A nanobody against a PepSY domain-containing protein

The target was a PepSY domain-containing protein, or possibly one domain of it, from a mine drainage metagenome.

Target sequence: MRIRHIVIAISLVTLSTPLLARTFNCTNLDKAHWLPAGEMQNKLVQQGYQVISLNPDNTCYKAVLKTRNGQKFEGIYDPVEGHPLRRQSM

Starting nanobody: QVQLVESGGGLVQPGGSLRLSCAASGSTFRIVRMGWYRQAPGKQRELVAHIYSSGTTVYADSVKGRFTISRDNAKNTVYLQMNSLKPEDTAVYYCNELGVFETPSGSGDLEAEDSWGQGTQVTVSS

The predicted pose of the binder on its target:
């Protein structure tokens, strides 16, 4: 498991898995319960991002975002309420 | 950090009821979703139910109509009312809290991790 530094830490005993691509799972709700893409985009814009792209990815929203300083990120978001789960520099 | 403590498991006859509780403590101001998973011997952990802070609920098909998830926001506690229990419901039940990170004010990569309880055994047997 790739562990990133987050203050929110848990004791999770997981079986060792291959270092193959890992799919992130956000929700079991069908897309009828997701924030509409336009609303999700507006939420991100209100947080100060330029939204380069926003697409469903498995059970999540995956966004490519740009900050005012020009830094680009890939973000994984809970699609039901738009909570940020992962951010990676690009 | 959120700590989760489950309670309410036990032995019950088929058709019986149990109520599970999960109390959250620690840094609880950012709890947005809690829920229950279960794992029977030799099986993968599976979703039972989620509840969002908004009140939105999710249920696995196998428990719809028999189980009800609820929350007490003042106590940071979620409950699972389990009715019409079947032997197939026998499992260790785990409380879960969705990991989220704060609005990012810094730079760098971030990944939130869920919080998990230690589990509580539910056994449905005649």
């Amino acid at each position: 498991m790739r562990i990133r530094h987050i203050v929110i830490a848990i004791s999770l005993v997981t079986l060792s898995t291959p270092l193959l691509a890992r799919t992130f799972n956000c929700t079991n709700l069908d897309k009828a319960h997701w924030l509409p893409a336009g609303e999700m985009q507006n939420k991100l814009v209100q947080q100060g991002y330029q939204v380069i792209s926003l697409n469903p990815d498995n059970t999540c929203y995956k966004a490519v975002l740009k900050t005012r300083n020009g830094q680009k990120f890939e973000g994984i978001y809970d699609p039901v309420e738009g909570h940020p789960l992962r951010r990676q520099s690009m | 950090q959120v700590q989760l403590v489950e309670s309410g498991g036990g032995l019950v006859q088929p058709g019986g009821s149990l109520r599970l509780s999960c109390a959250a403590s620690g840094s609880t101001f950012r709890i947005v979703r809690m829920g229950w998973y279960r794992q029977a011997p030799g099986k993968q952990r599976e979703l039972v139910a989620h509840i969002y802070s908004s009140g939105t609920t999710v249920y696995a098909d196998s428990v719809k109509g028999r189980f009800t998830i609820s929350r007490d926001n003042a106590k940071n506690t979620v409950y699972l009312q389990m009715n019409s229990l079947k032997p197939e419901d026998t499992a260790v039940y785990y409380c879960n809290e969705l990991g989220v990170f704060e609005t990012p004010s810094g730079s760098g990569d971030l990944e939130a991790e869920d919080s998990w309880g230690q589990g509580t055994q539910v056994t449905v047997s005649s």

All structures and outcomes here are a model's predictions, plausible but untested by experiment. Residues are numbered sequentially along each chain, not by an antibody scheme.

The starting design laid CDR3 along the target's L85–S89 strand, with binder L110 and A112 making backbone hydrogen bonds to target R87 and L85. In CDR2, Y52 and S54 hydrogen-bonded to target D78 and E81, while R33 in CDR1 reached the backbone of target C26. Each step changed the working design, the best one so far. Substitutions always refer to the binder.

Step 1. L98Q, V100I and E113S changed CDR3, where L98 lay against target L85, V100 lay against target H83, and E113 had no lasting contact. The variant came out level in the prediction and was not kept. Q98 and I100 both met target L85 in a shifted pose. Binder R33 gained a salt bridge to target D78 while binder F101 left the target's P84 and L85, so gains and losses may have cancelled.

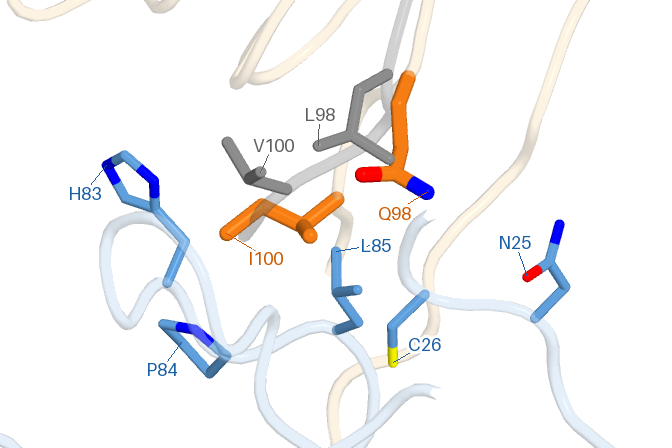
V100I and L98Q near target H83, P84 and L85, with old side chains gray, new ones orange and target residues blue. Only one of the repeated predictions is pictured each time, with dashes for its possible hydrogen bonds; the text goes by what most predictions agree on, which may be fewer bonds.

Step 2. S53I replaced a CDR2 serine that only grazed target E81. This came out ahead in the prediction and became the working design. I53 merely brushed target H83, but the pose moved: binder V32 reached target L85, R33 paired with target D78, and framework Y37 hydrogen-bonded to target N28, while F101 lost its hold on target P84. The benefit probably came from this reseating more than from the isoleucine's own contact.

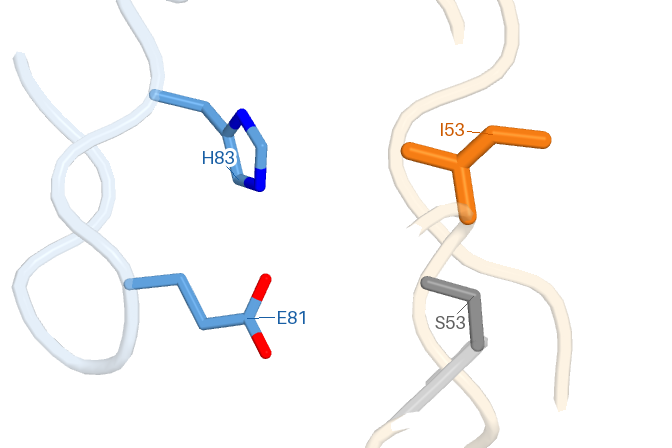
S53I beside target E81 and H83.

Step 3. Y52L, T56S and L98S came together. Y52 had hydrogen-bonded to target D78 and rested on target V80 and E81, T56 had hydrogen-bonded to that same glutamate, and L98 had covered target F24 and L85. The prediction put the variant far behind, with no reliable placement on the target. All three side chains shrank, plausibly removing too much packing, but their shares could not be separated.

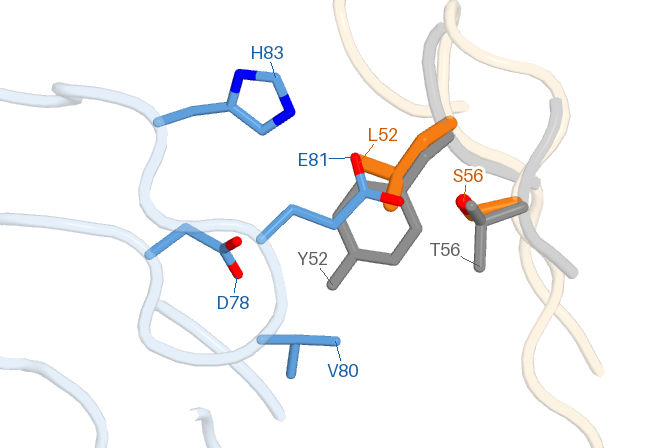
Y52L and T56S overlaid on the earlier pose, near target D78, V80, E81 and H83.

Step 4. R30F, D109H and A112F were next. R30 scarcely reached target P84. D109 lay along target R87 and Q88 and hydrogen-bonded to target S89, while A112 touched target F24 and L85, bonding to the latter's backbone. The variant came out far behind in the prediction, and the model could not dock it convincingly. Disturbing the aspartate's hydrogen bonds was one possible cause, though no substitution was tested separately here.

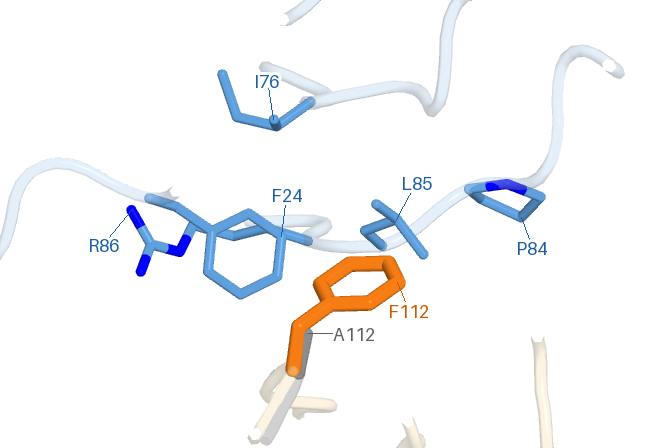
A112F overlaid on the earlier pose, among target F24, I76, L85 and R86.

Step 5. V58I, F101V and L110M exchanged hydrophobic residues. V58 sat on target L29, F101 no longer had a steady partner, and L110 lay over target P84, R86 and R87. The prediction left the variant about even, so the working design stood. Despite a shift in pose, I58 and M110 reproduced the old contacts, including the backbone bond to target R87, and V101 stayed free. These positions seemed to tolerate conservative swaps.

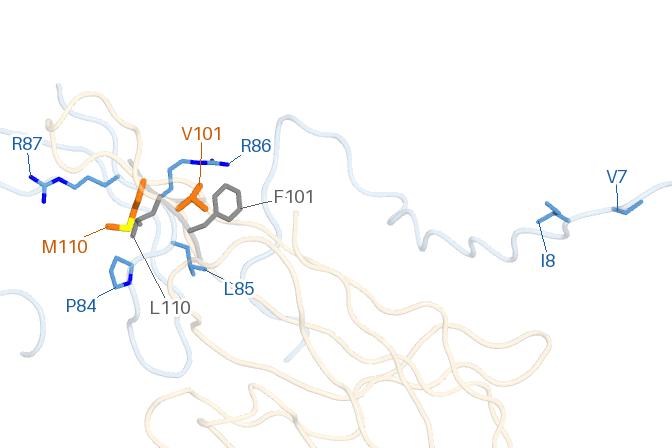
L110M and F101V, shown with target P84, L85, R86 and R87.

Step 6. R33Y was combined with G99V and D114S. R33 had bonded to the backbone of target C26 and formed a salt bridge with target D78, whereas G99 and D114 made no regular contact. The set came out ahead in the prediction and was carried forward. Y33 kept the backbone bond without the salt bridge, and V99 and S114 stayed off the target. As the pose shifted, binder H50 met target L29 and binder V58 met target H33. The charge pair thus looked dispensable, though the gain belonged to the whole set.

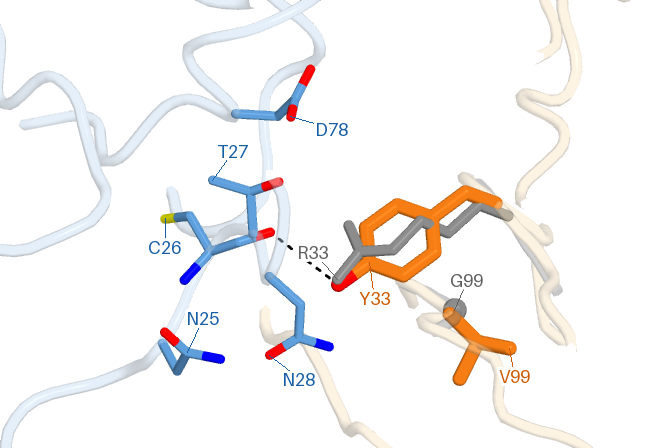
R33Y and G99V near target C26, T27, N28 and D78.

Step 7. P104E replaced a CDR3 proline that had no stable contact with the target. The result was a tie in the prediction, and proline stayed. E104 found no partner either, although binder E111 gained packing against target R86. A position facing solvent would be expected to accept such a change.

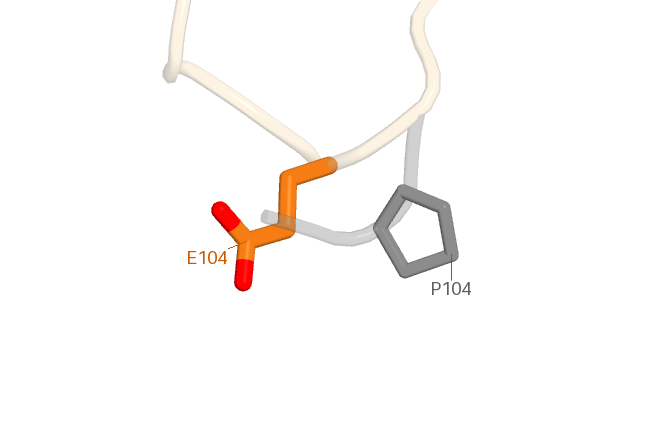
P104E, with no target residue close enough to draw.

Step 8. Y52M, D109A and A112V altered three contact sites. Y52 spanned target D78, V80, E81 and H83, hydrogen-bonding to the first; D109 held target S89; and A112 touched target F24 and L85. This variant fell far behind in the prediction and had no dependable pose. Methionine lacks tyrosine's ring and hydroxyl, and alanine lacks aspartate's carboxylate, so weakened anchoring in both loops was a reasonable guess.

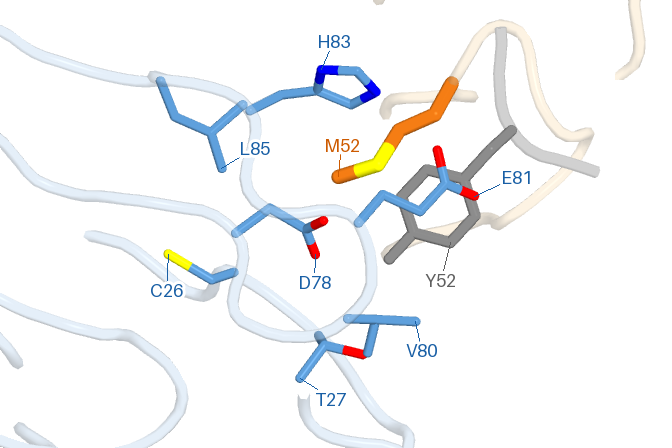
Y52M near target D78, V80, E81 and H83.

Step 9. L110I and A112F changed the stretch running along the target strand, where L110 covered target P84, R86 and R87 and A112 met target F24 and L85. The pair came out far ahead in the prediction and entered the working design. I110 kept the backbone bond to target R87 and added target L85, while F112 spread across target F24, I76, L85 and R86. The ring probably filled a hydrophobic patch that alanine had left mostly open, and the branched isoleucine may have suited the strand. This suggested that A112F alone had not sunk step 4.

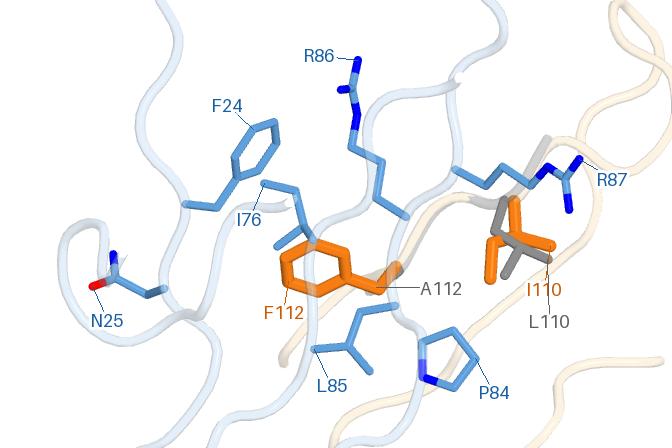
L110I and A112F against target F24, I76 and P84–R87.

Step 10. V32H, N96H and F112S followed. V32 rested on target H83 and L85, N96 just reached target N28, and F112 covered the patch around target I76. In the prediction, the variant came out far behind. S112 offered only a hydrogen bond to the backbone of target L85, H32 retained only that leucine, and H96 lost touch. The pose shifted, and binder Y33 released target C26. Uncovering the hydrophobic patch was a likely contributor.

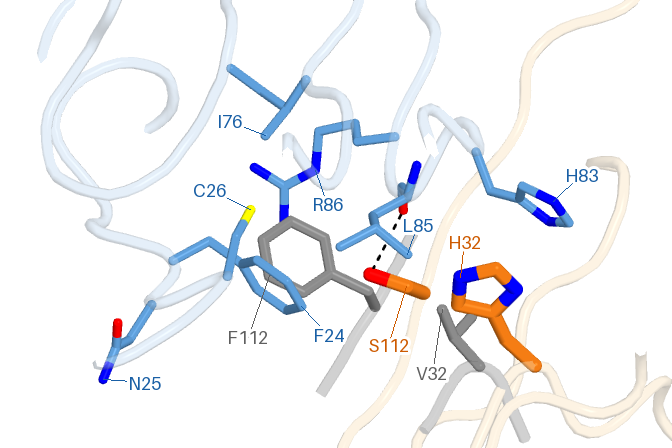
F112S and V32H with target F24, I76, H83, L85 and R86.

Step 11. T56E, L98F and G108P replaced a threonine bonded to target E81, a leucine against target C26 and L85, and a glycine at the edge of target R87. The outcome was far behind in the prediction, without a trustworthy pose. Each change had a conceivable cost: glutamate could repel target E81, phenylalanine could crowd the leucine's space, and proline could restrict the loop.

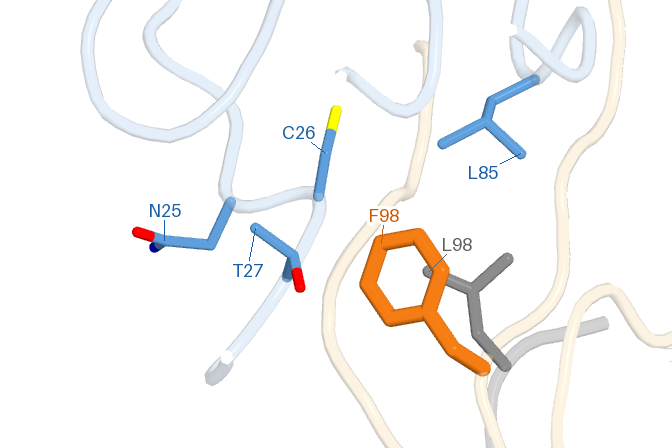
L98F overlaid on the earlier pose, near target C26, T27 and L85.

Step 12. H50I, V58I and P104E were made together. H50 leaned on target L29, V58 touched target L29 and H33, and P104 was clear of the interface. The variant moved ahead in the prediction, and all three were kept. Both isoleucines touched the target only lightly, and E104 remained free. Elsewhere, binder I53 settled on target H83 and E111 formed a salt bridge with target R22, while Y52 lost target D78 and H83. The substituted residues' own contacts did not explain the gain.

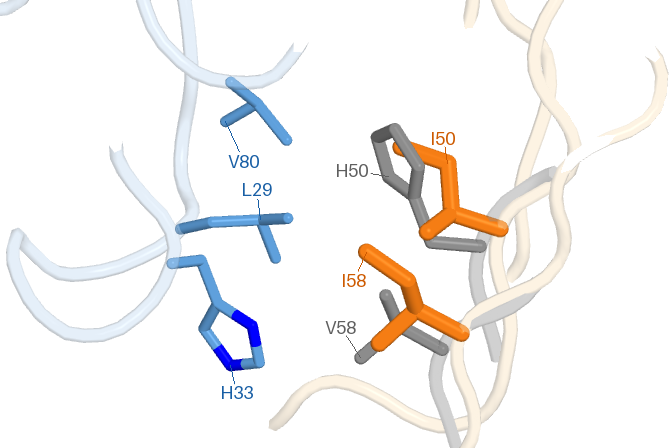
V58I and H50I near target L29, H33 and V80.

Step 13. Y33L replaced the tyrosine that hydrogen-bonded to the backbone of target C26. It came out behind in the prediction. L33 made no lasting contact, and binder L47 and L98 lost packing on target L29 and C26, respectively, although hydrogen bonds appeared elsewhere. Arginine and tyrosine had both reached that backbone, so this position seemed to need a long side chain with a polar tip.

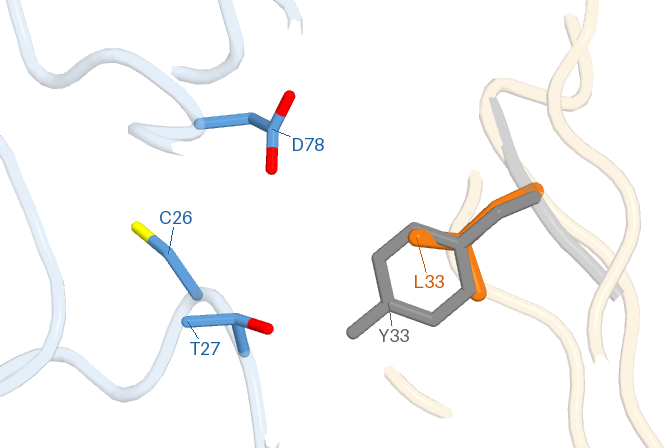
Y33L near target C26, T27 and D78.

Step 14. S54G, L98F and D109N changed residues that had respectively bonded to target E81, packed against target C26 and L85, and held the target strand at R87–S89. The prediction placed the trio far behind. G54 still reached target E81 through its backbone, but F98 kept only target C26, and N109 lost steady contact altogether. Binder Y33 and E111 also lost their links to target C26 and R22. Asparagine is nearly aspartate's size, hinting that charge mattered at 109, although the other changes may have displaced the loop.

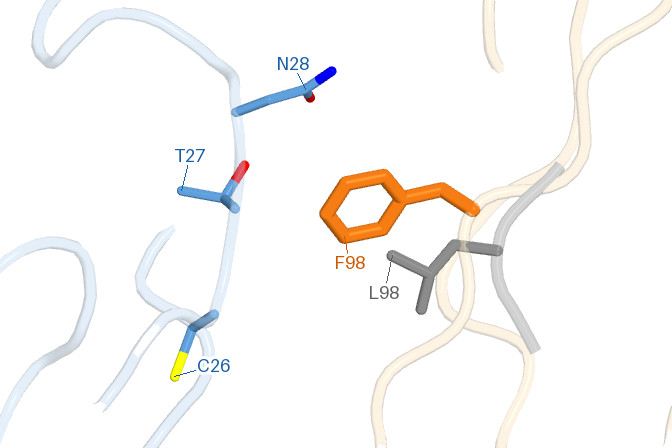
L98F near target C26, T27 and N28, with the old binder overlaid on the new pose.

Step 15. V100F enlarged a CDR3 residue resting on target L85. By itself, it left the design far behind in the prediction, with no credible docked position. Isoleucine had been accommodated in step 1, so the likely problem was a ring too bulky for the space.

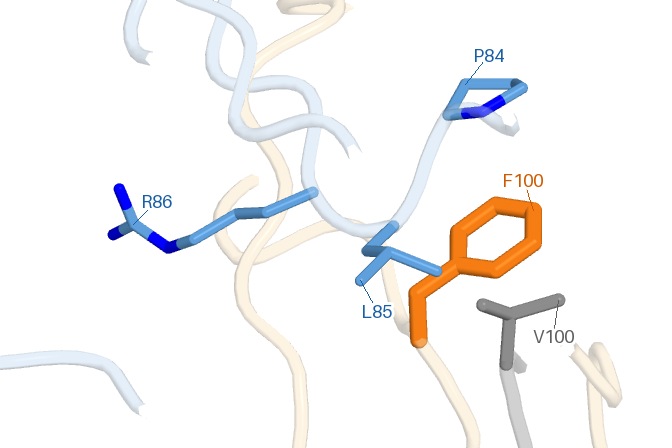
V100F overlaid on the earlier pose, beside target P84, L85 and R86.

Step 16. I53K, L98M and I110V replaced residues lying on target H83, on target C26 and L85, and along target P84–R87, respectively. This combination came out far behind in the prediction. K53 lost contact, M98 only skimmed the surface, and V110 kept its backbone bond but no longer reached target P84 or L85. Binder F112 also slipped off target I76, and E111 lost target R22. Looser packing at several sites probably added up.

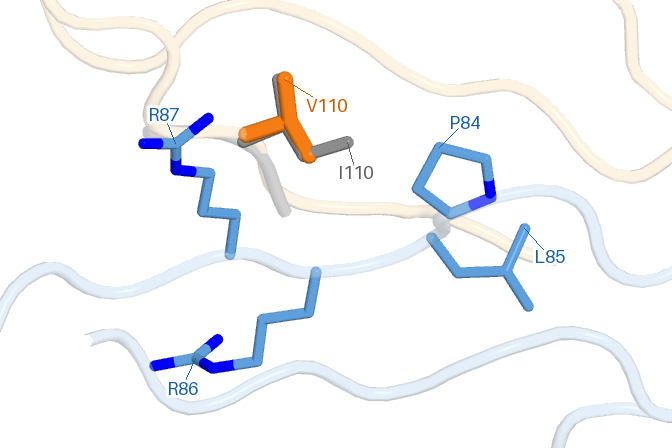
I110V along target P84, L85, R86 and R87.

Step 17. I53T, G108A and F112Q were tried. I53 sat against target H83, G108 grazed target R87, and F112 covered target F24–C26, I76, L85 and R86. The variant finished far behind in the prediction, its placement uncertain. As in step 10, a polar residue had replaced the ring at 112, which suggested, without isolating it, a need for hydrophobic bulk there.

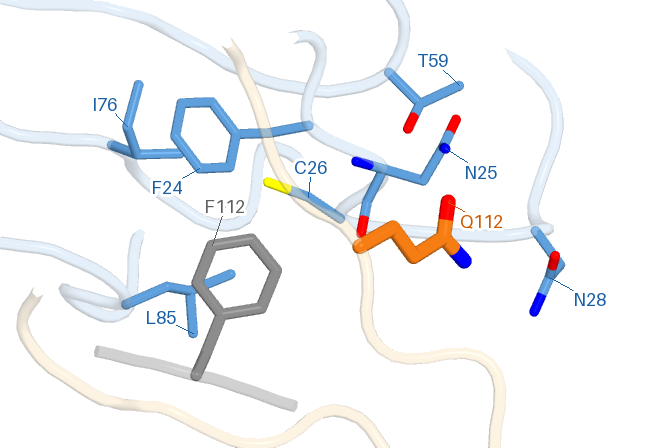
F112Q overlaid on the earlier pose, among target F24, C26, I76 and L85.

Step 18. Y52L, alone this time, replaced the tyrosine lying on target V80 and E81. It came out far behind in the prediction. L52 touched only the glutamate, the pose shifted, and binder Y33, L47 and T56 lost their links to target C26, L29 and E81, respectively. Since Y52 had already given up its hydrogen bond to target D78, its broad ring was probably what steadied this region, consistent with steps 3 and 8.

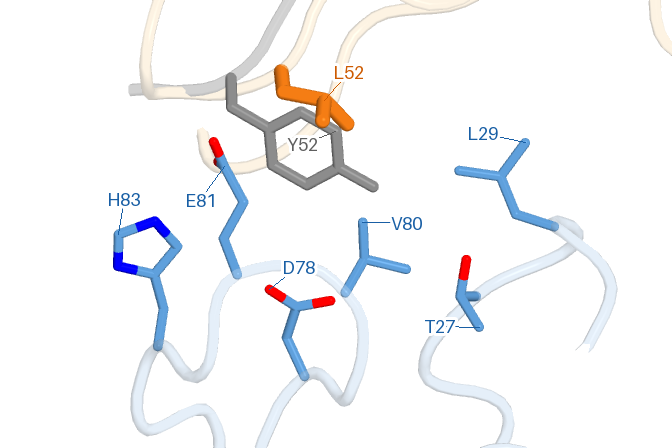
Y52L near target D78, V80, E81 and H83.

Step 19. L98Y, V100I and I110Q changed three residues that all touched target L85, with L98 also meeting target C26 and I110 lying along the target strand. The prediction had the variant far behind and gave it no reliable pose. V100I had been tolerated in an earlier background, making the bulky Y98 and polar Q110 the likelier causes.

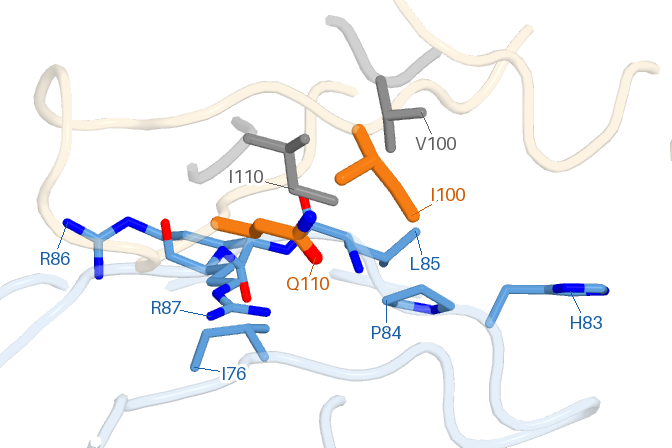
I110Q and V100I overlaid on the earlier pose, near target P84–R87.

The best design overall was the one from step 12, carrying R33Y, H50I, S53I, V58I, G99V, P104E, L110I, A112F and D114S. It came out far ahead of the start in the prediction, with a confidently modelled interface.

Final nanobody: QVQLVESGGGLVQPGGSLRLSCAASGSTFRIVYMGWYRQAPGKQRELVAIIYISGTTIYADSVKGRFTISRDNAKNTVYLQMNSLKPEDTAVYYCNELVVFETESGSGDIEFESSWGQGTQVTVSS

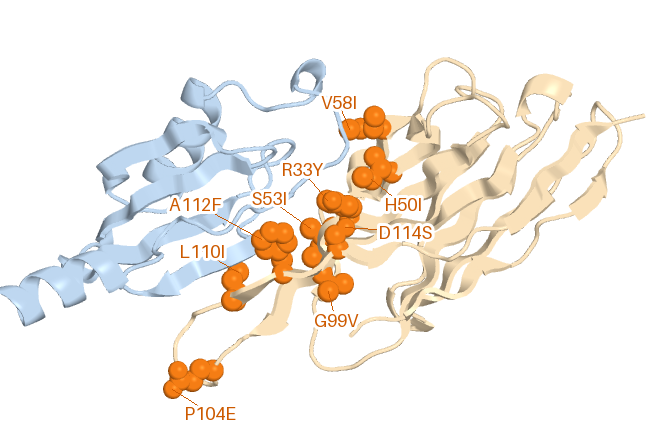
The whole final complex, with the target pale blue, the binder pale orange and side chains that differ from the start as orange spheres.

For this target, the predictions favored hydrophobic packing around its L85. On the binder, that meant phenylalanine at 112 reaching the target's F24 and I76, isoleucine at 110 along the strand, and modest aliphatic residues at 32, 98 and 100. Polar contacts framed this core: aspartate at 109 for target S89, the backbone at 110 for target R87, and glutamate at 111 for target R22 and R86. The other loops did best with tyrosine at 33 bonding to target C26, tyrosine at 52 over target V80 and E81, isoleucine at 53 on target H83, and small hydroxyl-bearing residues at 54 and 56 facing target E81.

The clearest things to avoid, each tested alone, were leucine at 52, phenylalanine at 100 and, less severely, leucine at 33. The predictions also disfavored aromatic residues at 98, polar residues at 110 or 112, and any tested replacement of D109, though that evidence came only from combined substitutions.